# Antibody Fv variants against a bacterial helix-hairpin-helix motif-containing protein

Target sequence: MIAYQTAYLKAHYPAQFLAALLSCDVDNTDKVVKYINECKQMSIPVLPPDINESHHDFTVINDRIRFGLAAVKNVGGSAWIP

Starting Fv, with heavy and light chains each numbered sequentially: VH: EVQLVQSGAEVKKPGASVKVSCKASGYIFTDYTMYWVRQAPGQGLEWIGEIFPLNGQTNFNEKFKSRATLTVDTSTSTAYLELSSLRSEDTAVYYCARGINMDYWGQGTLVTVSS VL: DIQMTQSPSSLSASVGDRVTITCKASQNVYEYLAWFQQKPGKAPKGLIYSADRLQSGVPSRFSGSGSGTDFTLTISSLQPEDFATYYCQQSGSDSLTFGQGTKVEIK

All structures and binding effects here are model predictions, and experiments might show otherwise.

## 1. Heavy G99Y/light Y30T

The starting Fv, the initial template, has no reliably modelled position on the target, so heavy G99 (CDR-H3) and light Y30 (CDR-L1) have no assignable partners. With these mutations, predicted binding appears diminished. The complex remains unresolved, and the template is kept.

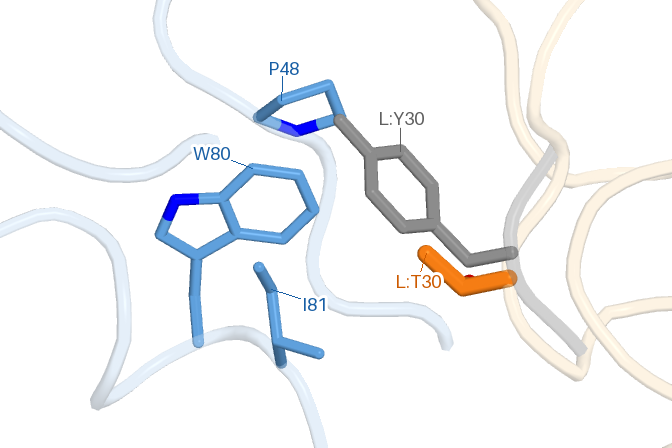
Light Y30T with target P48, W80 and I81; close-ups show old side chains in gray, new ones in orange and target residues in blue. Each close-up shows one of several predicted models, with close polar atoms joined by dashes; only those that persist from model to model count as bonds in the text.

## 2. Heavy D31Y/L54R

Replacing an acid in CDR-H1 and a leucine in CDR-H2, both without known contacts, yields a predicted binder about equivalent to the template. The added aromatic ring and positive charge do not settle the docking, and neither is retained.

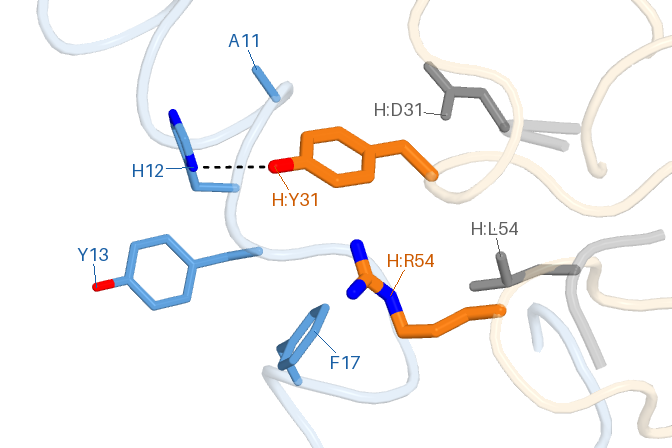
Heavy D31Y/L54R with target A11, H12, Y13 and F17.

## 3. Heavy E50R/light Y32P

Consider a charge reversal in CDR-H2 with a proline in CDR-L1, again at unplaced residues. The pair tends to worsen predicted binding and is dropped. Proline may constrain the loop, but no dependable contacts support an explanation.

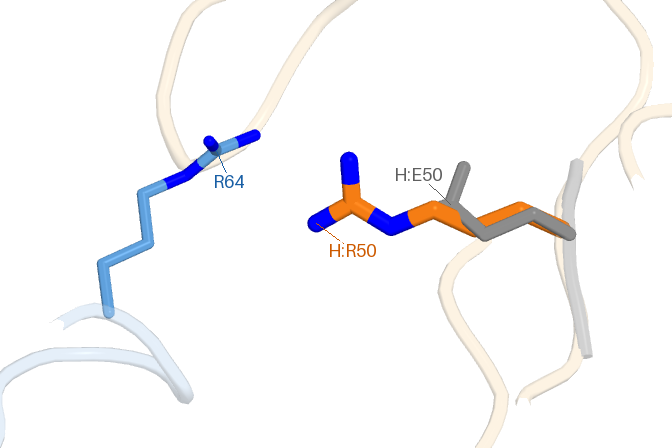
Heavy E50R with target R64, the old binder superposed on the new pose.

## 4. Heavy Q57H/light G92W

Rings replace a CDR-H2 glutamine and a CDR-L3 glycine, whose partners are unknown. In simulations, this variant is predicted to bind less favorably than the template and is discarded. Its orientation is too uncertain to suggest why.

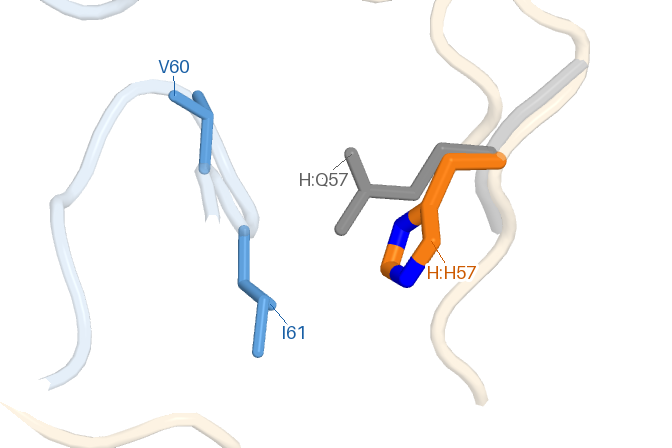
Heavy Q57H with target V60 and I61, the old binder superposed on the new pose.

## 5. Heavy T33R/light S91R

Two small hydroxyl residues, in CDR-H1 and CDR-L3 and without assigned contacts, become long and cationic. In their presence, modelled binding appears weaker. No credible complex emerges, and the template stands.

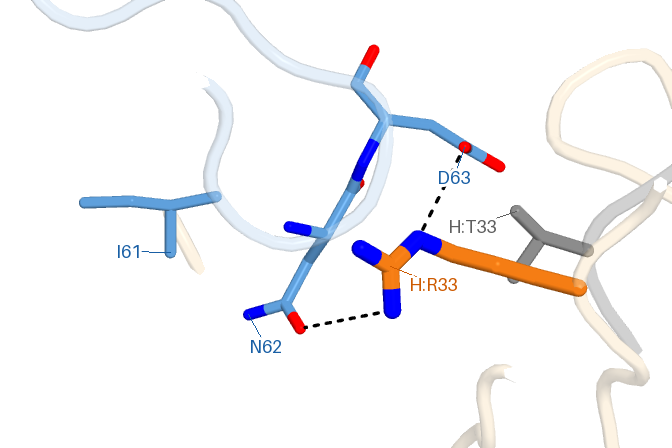
Heavy T33R with target I61, N62 and D63.

## 6. Heavy Y35I/light Y30S

Removing an unplaced tyrosine from each of CDR-H1 and CDR-L1 yields a looser predicted binder, which is set aside. With docking still unresolved, the cost cannot be traced to either ring.

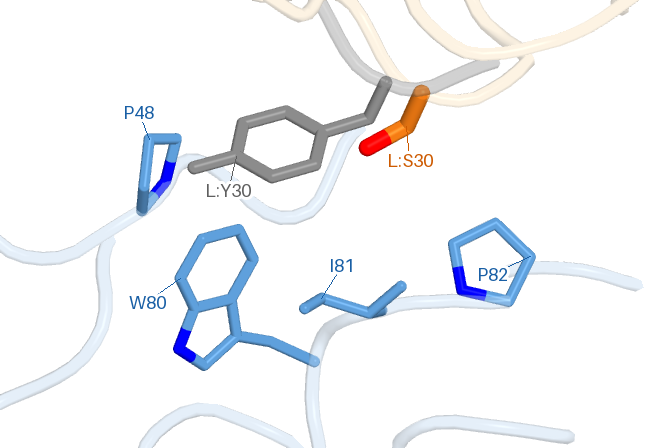
Light Y30S with target P48, W80, I81 and P82.

## 7. Heavy Y35N/I100K

Consider more polar replacements for heavy Y35 and the CDR-H3 residue I100, neither with defined partners. These tend to worsen computed binding and are not kept. Lost hydrophobic surface is a possible cause, though the binding mode remains uncertain.

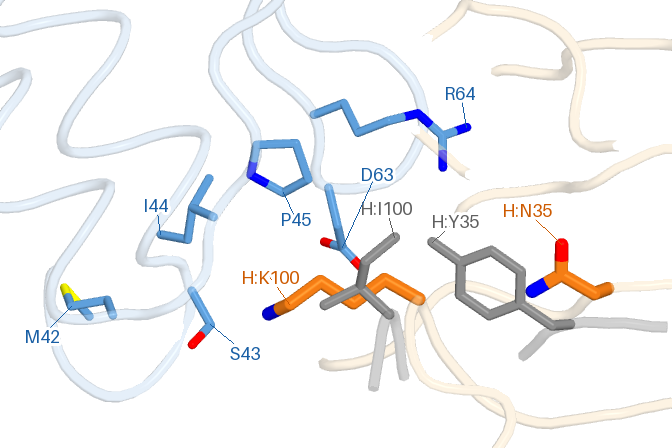
Heavy Y35N/I100K with target M42, S43, I44, P45, D63 and R64.

## 8. Light S91F/D94L

Two polar CDR-L3 residues without assigned contacts become hydrophobic. In simulations, the variant is predicted to bind more favorably and becomes the template.

A defined complex now appears. Light F91 rests against target P45, while light L94 lies against target L47 and I61 and hydrogen-bonds through its backbone to target R64. Covering this nonpolar patch plausibly anchors the Fv, although neither mutation is tested alone.

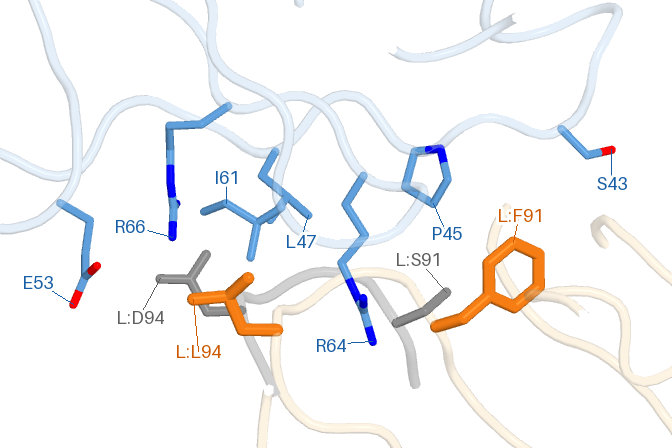
Light S91F/D94L with target P45, L47, I61 and R64.

## 9. Heavy G99Y/I100N/light Y32F/Y49I

In the template, heavy G99 grazes target D63 and heavy I100 leans on it. Light Y32 contacts target P45 and hydrogen-bonds to the backbone of target V46, while the light framework residue Y49 meets target S43.

With all four mutated, predicted binding appears greatly diminished, and the template is kept. The defined pose is lost. Crowding at heavy 99 or lost packing at heavy 100 or light 49 could contribute, but the effects cannot be separated.

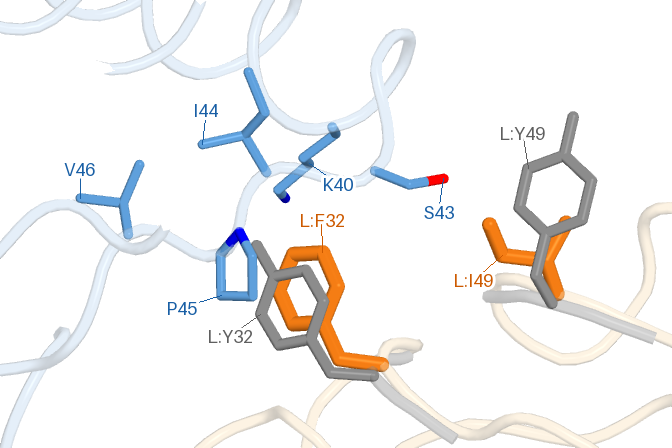
Light Y32F/Y49I with target K40, S43, I44, P45 and V46.

## 10. Heavy N101A/light L94D

Heavy N101 (CDR-H3) brushes target S43, and light L94 covers target L47 and I61. Shortening the former and reverting the latter yields a predicted binder roughly equivalent to the template, which stays.

Heavy A101 has no persistent partner. Light D94 forms a salt bridge with target R66 but approaches the like charges of target D50 and E53. Heavy I100 gains contact with target P45, and light Y30 with target W80. These gains and losses may cancel, and the result suggests that leucine at light 94 is not essential when light F91 is present.

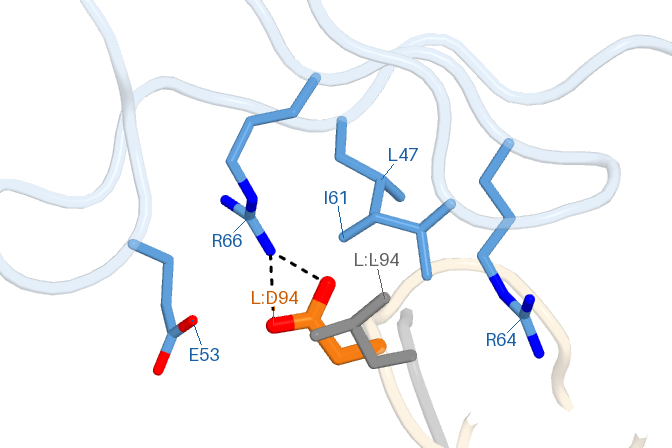
Light L94D with target L47, E53, I61, R64 and R66.

## 11. Heavy Q57N/light E31D

Heavy Q57 lies against target N62, and light E31 (CDR-L1) skims target K40 and P82. Consider shortening each by one methylene, which tends to leave predicted binding alone.

Heavy N57 hydrogen-bonds to target N62, light D31 keeps only a faint contact with target P82, and light Y30 reaches target W80. The preserved chemistry may explain the tolerance. The template is unchanged.

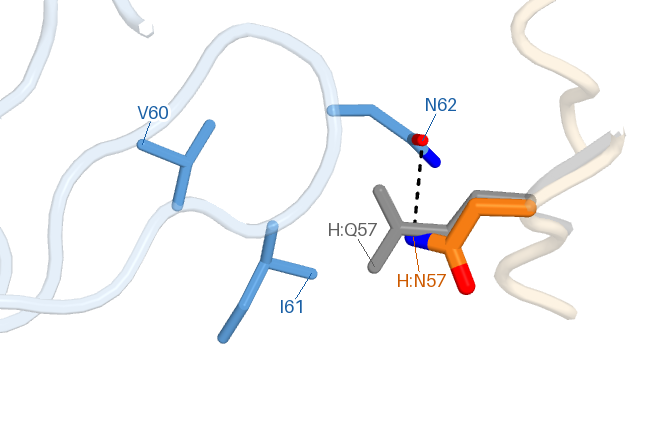
Heavy Q57N with target V60, I61 and N62.

## 12. Light Y30D/Y32F

Light Y30 rests on target P82, while light Y32 contacts target P45 and hydrogen-bonds to the target V46 backbone. In simulations, the variant is predicted to bind far more favorably and becomes the template.

Light D30 has no lasting contact, but light F32 spreads across target K40, S43, I44 and P45, and heavy I100 also reaches P45. Light Y49 leaves target S43, and light R53 loses its hydrogen bond to the target K40 backbone. Without its hydroxyl, the ring may seat more fully on this loop. Light Y30D could also contribute, and the presence of light Y32F in variant 9 shows that it does not guarantee a predicted gain.

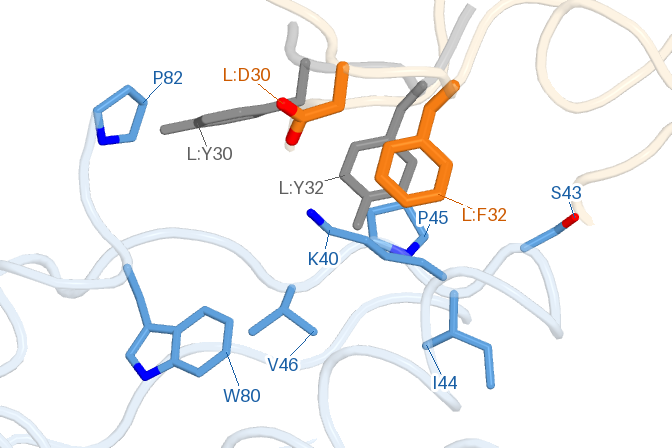
Light Y30D/Y32F with target K40, S43, I44, P45, V46, W80 and P82.

## 13. Heavy N59Y/light F32M

Heavy N59 (CDR-H2) only grazes target N62 and R64, whereas light F32 covers target K40 and S43 through P45. With these mutations, modelled binding appears much diminished, and both are rejected.

Heavy Y59 meets target I61, but light M32 retains only target S43 and P45. Light E31 also loses its packing against target K40, as does light R53 against target Q41. A flexible methionine probably supports this region less well than a flat ring, although the new tyrosine may share responsibility.

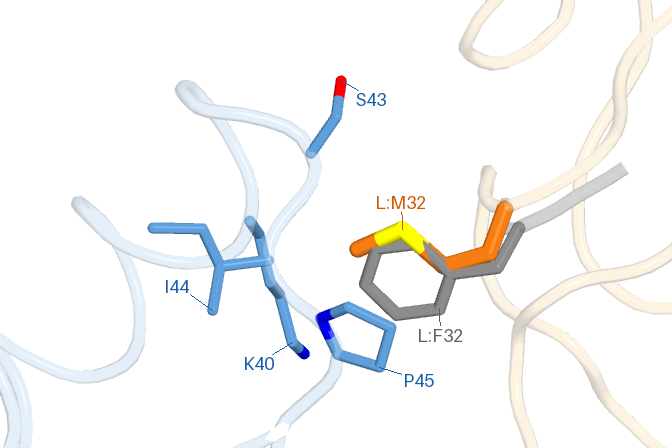
Light F32M with target K40, S43, I44 and P45.

## 14. Heavy M34I/F52N/Q57M/N101L

Heavy M34 (CDR-H1) has no steady partner, heavy F52 (CDR-H2) rests on target Y13, and heavy N101 brushes target S43. Heavy Q57 contacts target I61 and N62 and hydrogen-bonds to the backbone at target V60 and N62. Mutating all four yields a tighter predicted binder, the new template.

Heavy I34 and L101 engage the target no more than their predecessors, and heavy N52 merely skims target Q16 and N62. Heavy M57 keeps the packing without the hydrogen bonds. Its nonpolar chain may suit target I61, but the contacts do not clearly explain the gain.

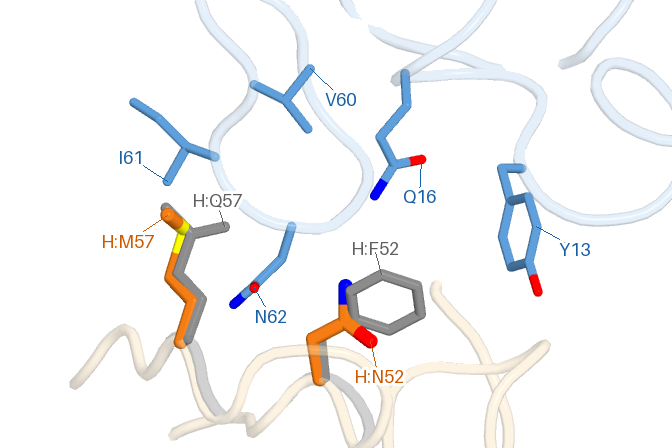
Heavy F52N/Q57M with target Y13, Q16, V60, I61 and N62.

## 15. Heavy D31S/light S95T

Heavy D31 touches and hydrogen-bonds to target H12, while light S95 (CDR-L3) has no stable contact. Consider serine and threonine in their places, which tend to improve predicted binding and are retained.

Heavy S31 stays against target H12 without the hydrogen bond, and light T95 remains unengaged. Heavy I28 now meets target H12, and heavy T30 hydrogen-bonds to target Y13. The smaller, neutral serine may let CDR-H1 settle closer, though an indirect effect of light T95 is possible.

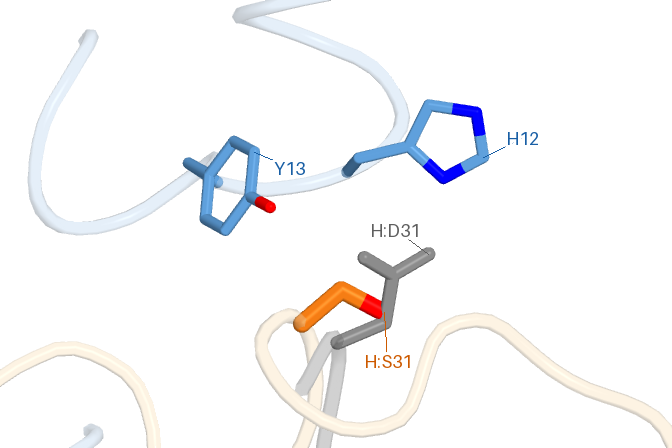
Heavy D31S with target H12 and Y13.

## The resulting design and the target's preferences

Variant 15 is the best overall: VH: EVQLVQSGAEVKKPGASVKVSCKASGYIFTSYTIYWVRQAPGQGLEWIGEINPLNGMTNFNEKFKSRATLTVDTSTSTAYLELSSLRSEDTAVYYCARGILMDYWGQGTLVTVSS VL: DIQMTQSPSSLSASVGDRVTITCKASQNVDEFLAWFQQKPGKAPKGLIYSADRLQSGVPSRFSGSGSGTDFTLTISSLQPEDFATYYCQQFGSLTLTFGQGTKVEIK

It carries heavy D31S/M34I/F52N/Q57M/N101L and light Y30D/Y32F/S91F/D94L/S95T. Its predicted binding is far better than that of the starting Fv, with moderate confidence in the interface.

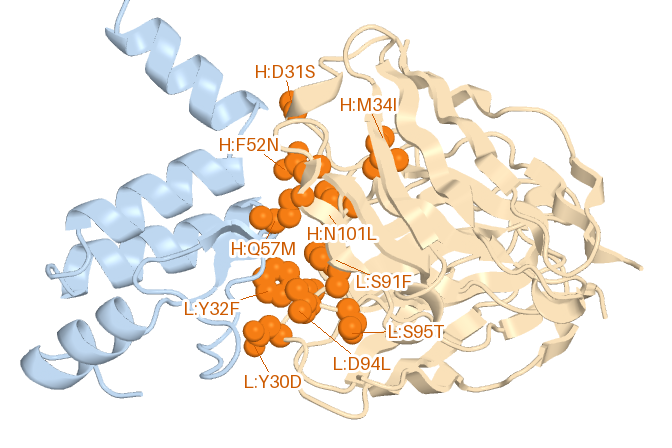
The final complex, with the target pale blue, the binder pale orange and side chains differing from the start as orange spheres.

The predictions favor hydrophobic cover around target P45, with phenylalanines at light 32 and 91 and isoleucine at heavy 100. Beside target I61, they favor nonpolar chains at heavy 57 and light 94, although aspartate is tolerated at the latter.

Polar groups complete the modelled interface. Heavy T33 and Y35 hydrogen-bond to target D63, and heavy E50 hydrogen-bonds to target N62 and forms a salt bridge with target R64. Light S50 and R53 hydrogen-bond to target S43 and the K40–Q41 backbone, respectively. Around target H12 and Y13, the preferred design pairs small hydroxyl residues at heavy 30 and 31 with nonpolar heavy I28 and L54.

The predictions disfavor variants that remove the ring at light 32 or heavy 35, put arginine at heavy 33, heavy 50 or light 91, make heavy 100 polar, or put tyrosine at heavy 99. Because every variant combines mutations, these preferences remain inferences about individual positions.